Mutating a minibinder against an archaeal DUF3227 protein

Our target is a DUF3227 domain-containing protein from Archaea.

Target sequence: MGKIIFRMTAEVIGSPKEFVEKTMKKVFEKLNDDNDVKIISTKEFDSQKMENEKFWSTFSEVEVEVDNFKKVLDVCYDYTPSSLEILEPAGLTLDSDDVAEFLNDFLAKLHKYGAVMKKMQAENIYMMKKLKGEIN

Starting binder: PSREEMLERIVELFEELDVTARRFKANLPPALSGAEAKRLMKAAARFLKNAQEYAENPDFDGDMLLQSGEDLIEVFEDLM

Predicted structure:
């Protein structure tokens, strides 16, 4: 499979306005530091005060080139974009090897968080017993 | 639902996702279209984001994680 170009929307919410703007710059710095990601273009939008008057929001549209479909998942996981659009190739088709590579990565993450959830479950059972006086 | 009930449902969801993802891997179609690939990736990313949020944020709504997991299962089953 050839390279993939996709567009994503990064969004930052916080306070004050300067923090939001600084945080967005850190997002771009992190993307630039990723050797597996090539930024093709960016479009930044002005920070806007939210209706609650406490927080500011901004967003940026970023076009990114990556080598494979698995890396698209990694970027989406790391940056949690509010939107995603695959721009190239037009009419993208993934063969079974590409899908299997993606699934192996997904399963690894699934097992990681599965272990976290089981640990949380065990800790909750222990804490509830302690609160009820069933253990010290 | 109580925290105990929520965690039980979440652990069960992760087990179901493991089974379903492995079945999909064992029964892969010859190819996925761009639309199918986009749908799969968005559902997987949303679920994994919600898993992270549930683990790290005590105020995160566990129903969000459950729903994103059920949505991902549906995507796997539709593509099989």
């Amino acid at each position: 499979m050839g390279k993939i170009i996709f567009r994503m929307t990064a969004e930052v919410i916080g306070s004050p306005k300067e923090f939001v703007e600084k945080t967005m710059k850190k997002v771009f710095e992190k993307l630039n530091d990723d050797n597996d990601v090539k930024i093709i273009s960016t479009k930044e939008f002005d920070s806007q005060k939210m209706e609650n008057e406490k927080f500011w929001s901004t967003f940026s549209e970023v076009e990114v080139e990556v080598d494979n479909f698995k890396k698209v998942l990694d970027v989406c996981y790391d940056y949690t974009p509010s939107s995603l659009e695959i721009l190239e190739p037009a009419g993208l088709t993934l063969d079974s090897d590409d899908v299997a590579e993606f699934l192996n990565d997904f399963l690894a993450k699934l097992h990681k968080y599965g272990a976290v959830m089981k640990k949380m479950q065990a800790e909750n059972i222990y804490m509830m017993k302690k609160l009820k006086g069933e253990i010290n | 639902p109580s925290r105990e009930e929520m965690l039980e449902r979440i652990v069960e969801l992760f087990e179901e996702l493991d089974v379903t993802a492995r079945r999909f891997k064992a029964n892969l179609p010859p190819a996925l279209s761009g639309a199918e690939a986009k749908r799969l990736m968005k559902a997987a990313a949303r679920f994994l984001k919600n898993a992270q949020e549930y683990a790290e944020n005590p105020d995160f709504d566990g129903d969000m994680l459950l729903q994103s997991g059920e949505d991902l299962i549906e995507v796997f089953e539709d593509l099989m």

Every structure and effect we discuss comes from a prediction, not a measurement.

We begin with four binder mutations: Glu4 to Tyr, Ile10 to Tyr, Leu28 to Lys and Ala45 to Ile. The original residues respectively graze target Asn124, meet Met117, cover Ser96, Val99 and Ala100, and graze Cys76. Predicted affinity hardly moves, so the starting design remains our parent, the best so far. Tyr4 reaches target Ile125 and Ile45 rests on Cys76, while Lys28 keeps only Ser96, so gains and losses may cancel.

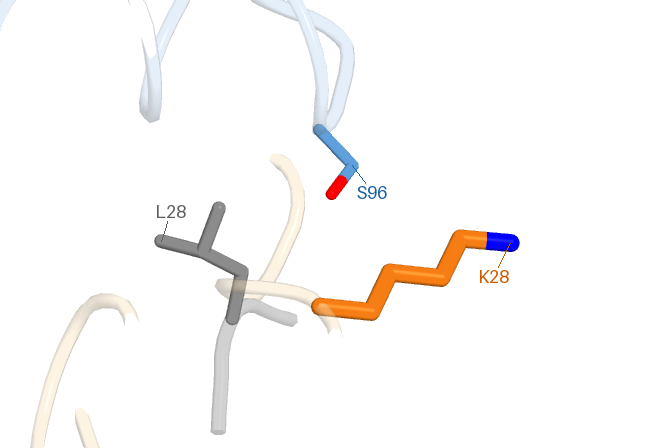
Leu28 to Lys near target Ser96, with the old side chain gray, the new one orange and the target blue. Only one of the repeated predictions is pictured each time, with dashes for its possible hydrogen bonds; some don't hold up in repeat predictions, and the text doesn't count them.

In the binder's second helix, we change Lys42 to Asp, where the lysine brushes target Leu84. The calculation has no preference, and we keep the parent. The aspartate makes the same marginal contact.

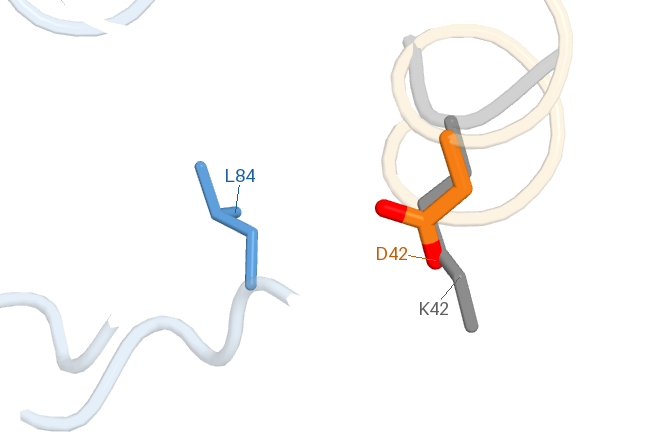
Lys42 to Asp beside target Leu84.

One turn along comes Ala45 to Phe, replacing the methyl group that skims target Cys76. This variant is predicted to bind more tightly and becomes the parent. The ring lies against target Cys76, Tyr77 and Phe102, probably filling a hydrophobic hollow more fully than alanine or the earlier isoleucine.

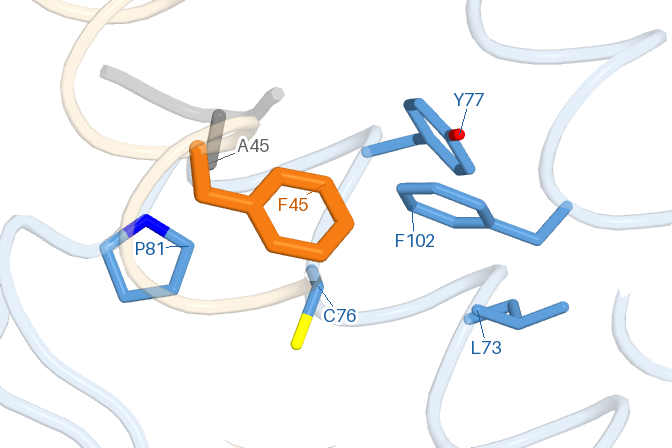
Ala45 to Phe among target Cys76, Tyr77 and Phe102.

Ala31 to Glu alters a loop residue on the fringe of target Leu94 and Asp95. The prediction is level, so alanine stays. Glutamate only skirts those residues and Thr93, and is presumably left mostly in water.

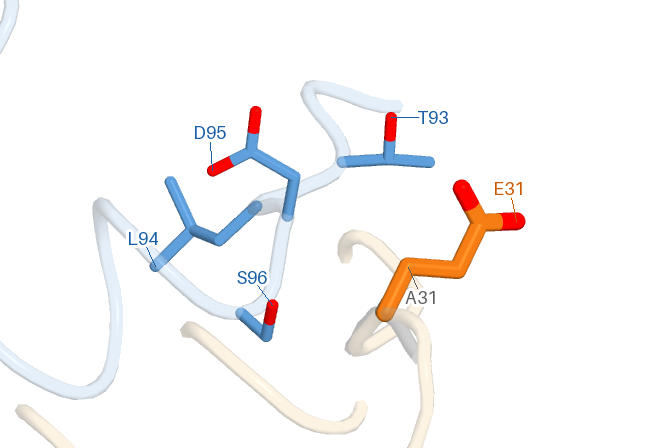
Ala31 to Glu near target Thr93, Leu94 and Asp95.

Now we combine Ile10 to Phe, Pro30 to His, Ala51 to Trp and Leu72 to Asp. Their respective target partners are Met117, the Ser96 backbone, Tyr113 and Phe106. The variant comes out behind in the prediction and is dropped. Trp51 adds target Val116 and Met117, but Asp72 loses Phe106, as does binder Phe47. A charge beside that hydrophobic patch is a plausible cause, though no variant isolates it.

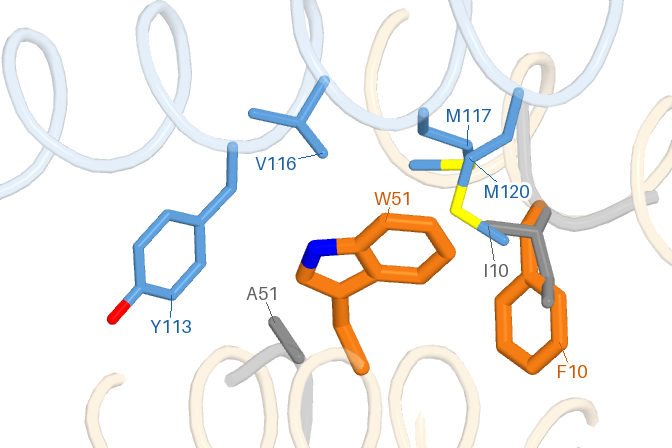
Ala51 to Trp and Ile10 to Phe near target Tyr113, Val116 and Met117.

In the first helix, Glu8 to Gln neutralizes a side chain just within reach of target Gln121. Expected affinity is similar, and the parent stands. Gln8 hydrogen bonds to Gln121, perhaps offset by binder Arg3 losing its bond to target Asn124.

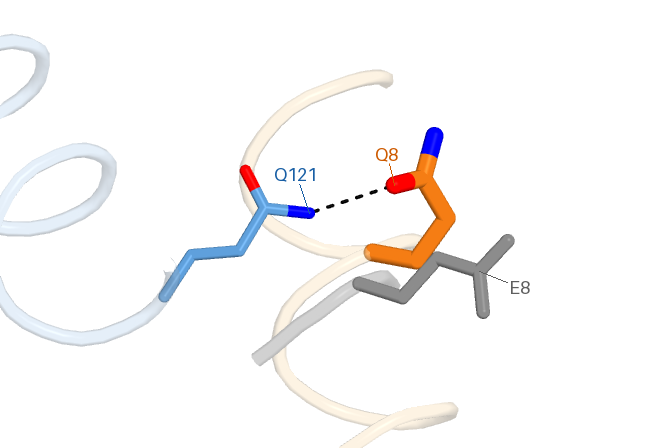
Glu8 to Gln beside target Gln121.

Phe14 to Val removes a first-helix ring spanning target Leu110, Tyr113, Gly114 and Met117. The calculation rates the two alike, and we retain phenylalanine. Valine still meets Leu110 and Gly114, while binder Leu65 picks up Met117, which may compensate.

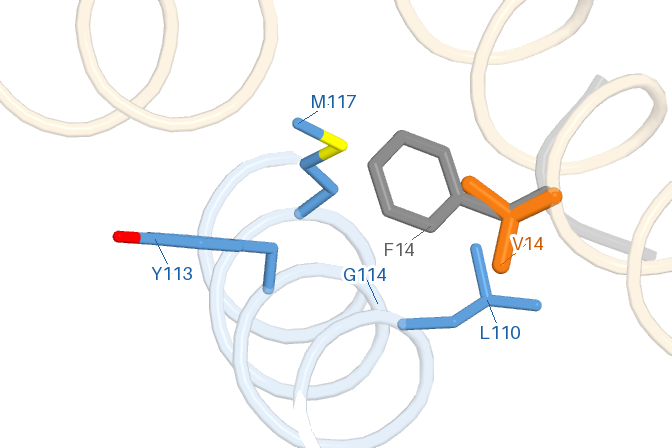
Phe14 to Val facing target Leu110, Tyr113, Gly114 and Met117.

Next come Leu7 to Ile, Arg22 to Asn, Ala31 to Ser and Glu53 to Leu. Leu7 lies against target Met120, Gln121 and Asn124, and Arg22 meets target Leu107 and hydrogen bonds to His111. Ala31 skims target Leu94 and Asp95, while Glu53 rests on Ile13. Predicted affinity is higher, and all four carry forward. These positions keep their partners except His111, and binder Phe45 gains target Thr80 and Pro81. Leucine may suit the nonpolar Ile13 better than glutamate does, but the credit belongs to the group.

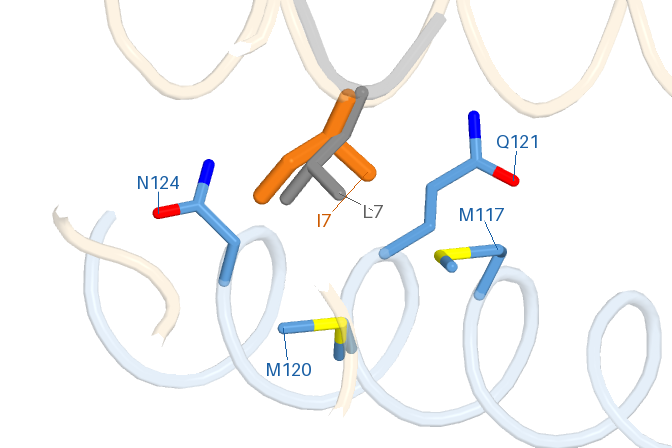
Leu7 to Ile near target Met120, Gln121 and Asn124.

Val11 to Leu enlarges a first-helix residue touching target Met117, Lys118 and Gln121. The prediction is a tie, so valine stays. Leucine has the same partners, suggesting that the extra carbon finds little to fill.

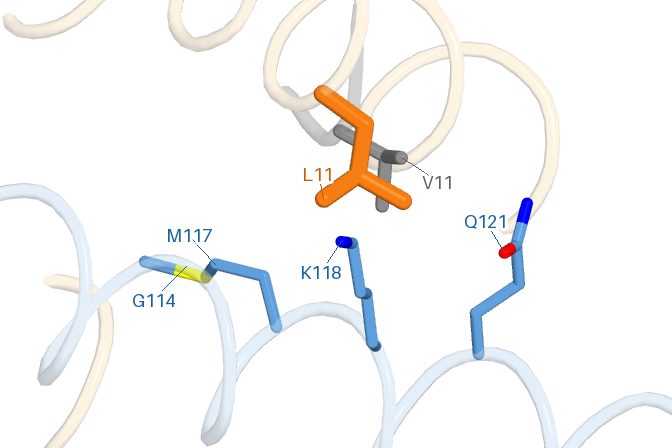
Val11 to Leu against target Met117, Lys118 and Gln121.

Leu48 to Ala shortens a second-helix side chain lodged among target Tyr77, Phe106 and Lys109. This is expected to reduce affinity, and we keep leucine. Alanine reaches only Lys109, probably leaving a gap beside the aromatic rings.

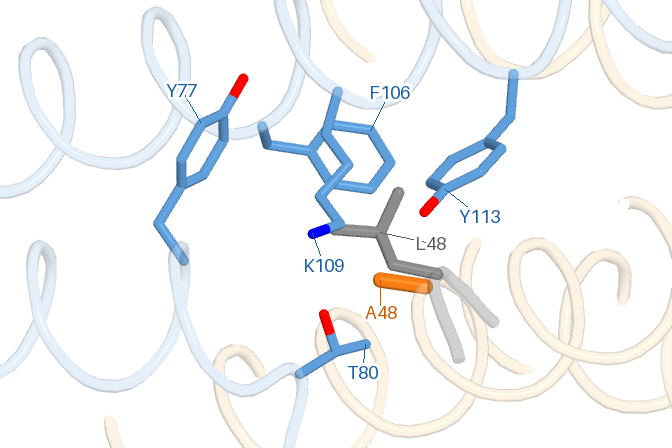
Leu48 to Ala among target Tyr77, Phe106 and Lys109.

Consider Glu4 to Val, Pro30 to Glu, Gln52 to Glu and Glu56 to Asp together. Glu4 grazes target Asn124 and Met128, Pro30 bonds to the Ser96 backbone, Gln52 meets Tyr113, and Glu56 has no lasting partner. Modelled affinity is about the same, and none is adopted. Val4 settles against target Asn124, and Glu52 keeps Tyr113. Glu30 preserves the Ser96 bond, presumably because it uses only main-chain atoms.

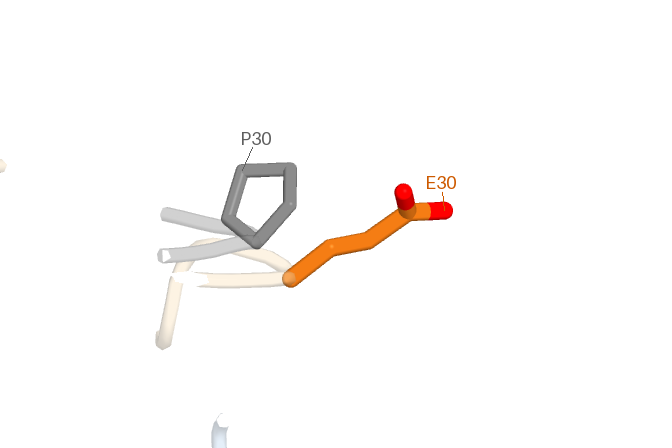
Pro30 to Glu, with no target residue near enough to draw.

We return to Lys42 to Asp, in a parent whose lysine now brushes target Ser82. Here the calculation favors it, giving us a new parent. Asp42 contacts target Ser83 and hydrogen bonds to the Leu84 backbone, while binder Lys38 gains hydrogen bonds to both. The aspartate may help position Lys38 along this strand. Since the same mutation was neutral earlier, its benefit seems to depend on the intervening changes.

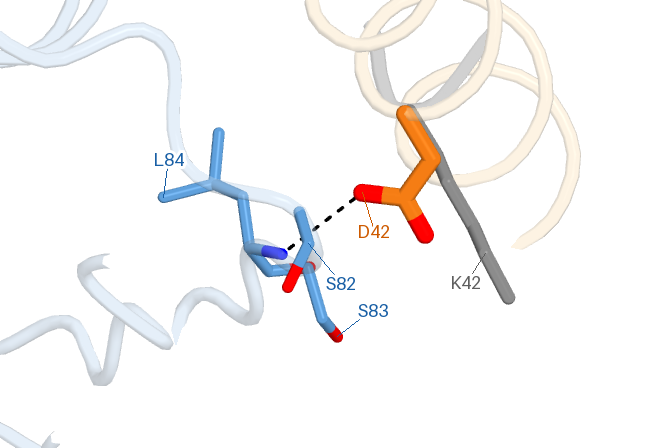
Lys42 to Asp alongside target Ser82, Ser83 and Leu84.

Lys49 to Arg changes a second-helix residue that hydrogen bonds to target Thr80 and the Glu11 backbone. Neither version leads in the prediction, so lysine remains. Arginine trades those bonds for a salt bridge with Glu11, apparently an even exchange.

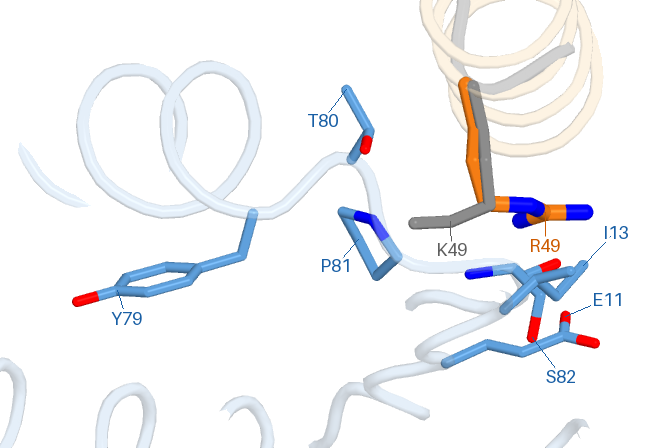
Lys49 to Arg near target Glu11 and Thr80.

Another variant joins Leu32 to His, Asp42 to Val, Gln52 to Tyr and Leu53 to Lys. In the loop, Leu32 touches target Val99 and bonds to the Leu94 backbone. Asp42 holds target Ser83 and Leu84, Gln52 meets Tyr113, and Leu53 covers Ile13. Predicted affinity is far lower, and we discard the set. His32 and Tyr52 keep their partners, but the strand hydrogen bonds from binder positions 38 and 42 vanish, and Lys53 leaves Ile13. Either loss could matter, as could a polar histidine against Val99.

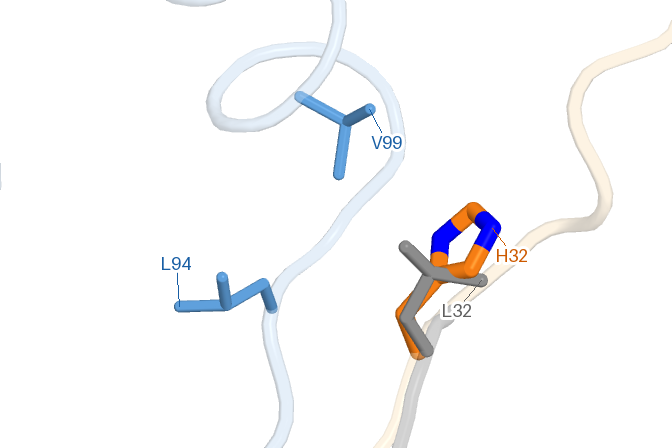
Leu32 to His beside target Leu94 and Val99.

Now take Ser31 to Asp, Gln52 to Phe, Asp59 to Asn and Phe76 to Val. Ser31 skims target Leu94 and Asp95, Gln52 meets Tyr113, and Asp59 grazes Lys54 and Phe55. From the third helix, Phe76 reaches target Leu103 and Phe106. We see no real change in the prediction and keep the parent. Phe52 stays on Tyr113, while Val76 withdraws from the target. The contacts do not explain why that is tolerated.

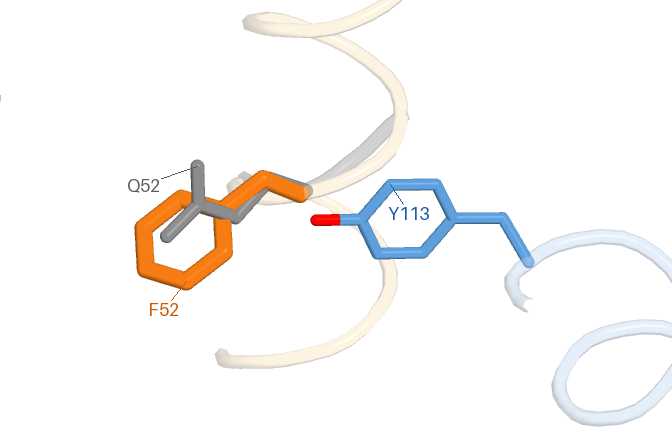
Gln52 to Phe against target Tyr113.

Ile7 to Leu restores the starting residue where isoleucine touches target Met120 and Gln121. Binding is predicted to be comparable, so isoleucine stays. Leucine also reaches target Asn124, but either isomer seems to serve, suggesting that position 7 did not drive the earlier group's gain.

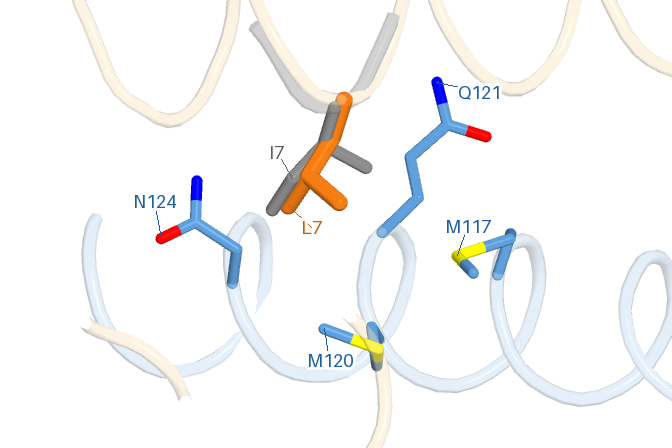
Ile7 to Leu near target Met120, Gln121 and Asn124.

Tyr54 to His replaces a second-helix ring lying on target Met117 and Met120. Computed affinity holds steady, and the parent is unchanged. Histidine retains only Met117, so this position's contact with Met120 may contribute little.

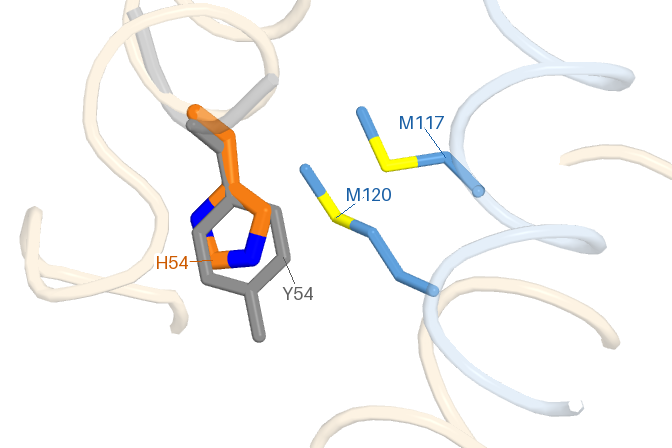
Tyr54 to His beside target Met117 and Met120.

We then combine Val11 to Gln, Ala44 to Phe, Phe45 to Tyr and Lys49 to Met. Val11 touches target Met117, Lys118 and Gln121, and Ala44 faces target Phe102 and Phe106. Phe45 fills the hollow around target Tyr77, and Lys49 bonds to target Glu11 and Thr80. The variant is predicted to bind much more weakly and is set aside. Gln11 swaps its packing for a hydrogen bond to Gln121, and Met49 cannot make lysine's bonds. Tyr45 loses Tyr77, and binder Leu48 loses both Tyr77 and Phe106. Phe44 keeps its partners, but added bulk at 44 and 45 may pry this patch apart. We cannot separate these effects.

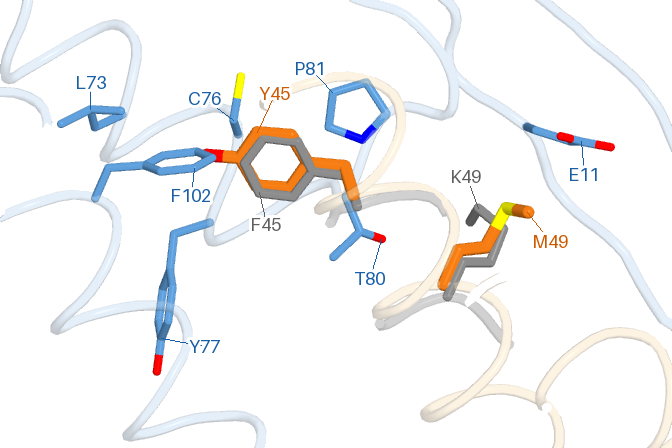
Phe45 to Tyr and Lys49 to Met near target Glu11, Tyr77, Thr80 and Phe102.

Our best design therefore carries Leu7 to Ile, Arg22 to Asn, Ala31 to Ser, Lys42 to Asp, Ala45 to Phe and Glu53 to Leu. It comes out far ahead of the start in the prediction, with a confidently modelled interface.

Final binder: PSREEMIERIVELFEELDVTANRFKANLPPSLSGAEAKRLMDAAFRFLKNAQLYAENPDFDGDMLLQSGEDLIEVFEDLM

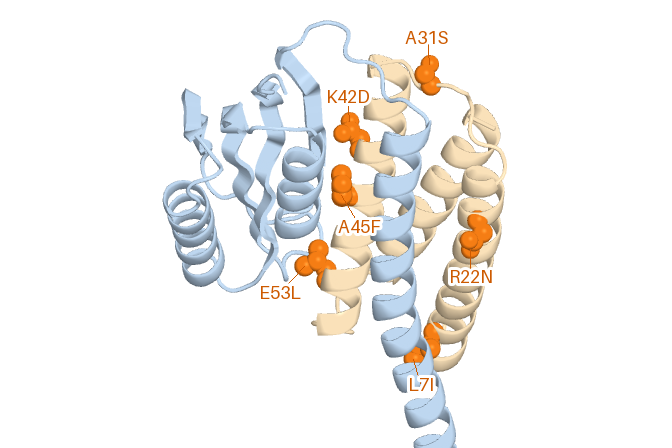
The final complex, with the target pale blue, the binder pale orange and the mutated side chains as orange spheres.

So what does this target want? The predictions favor a close hydrophobic fit around its Cys76, Tyr77, Phe102 and Phe106, supplied by phenylalanine at binder position 45 and leucine at 48. In the later parent, they also favor Asp42, which joins Lys38 in hydrogen bonding to the target strand at Ser83 and Leu84. More tentatively, since the evidence comes from grouped mutations, they favor leucine at 53 against target Ile13, a small residue at 44, and nonpolar residues at 32 and 72.

The binder's first helix covers a long target helix and tolerates other hydrophobic side chains at 7, 11 and 14, while loop positions 30 and 31 accept varied chemistry. The calculations disfavor trimming Leu48, along with combinations that crowd the aromatic patch, put a charge at 72 or strip away the strand's hydrogen bonds.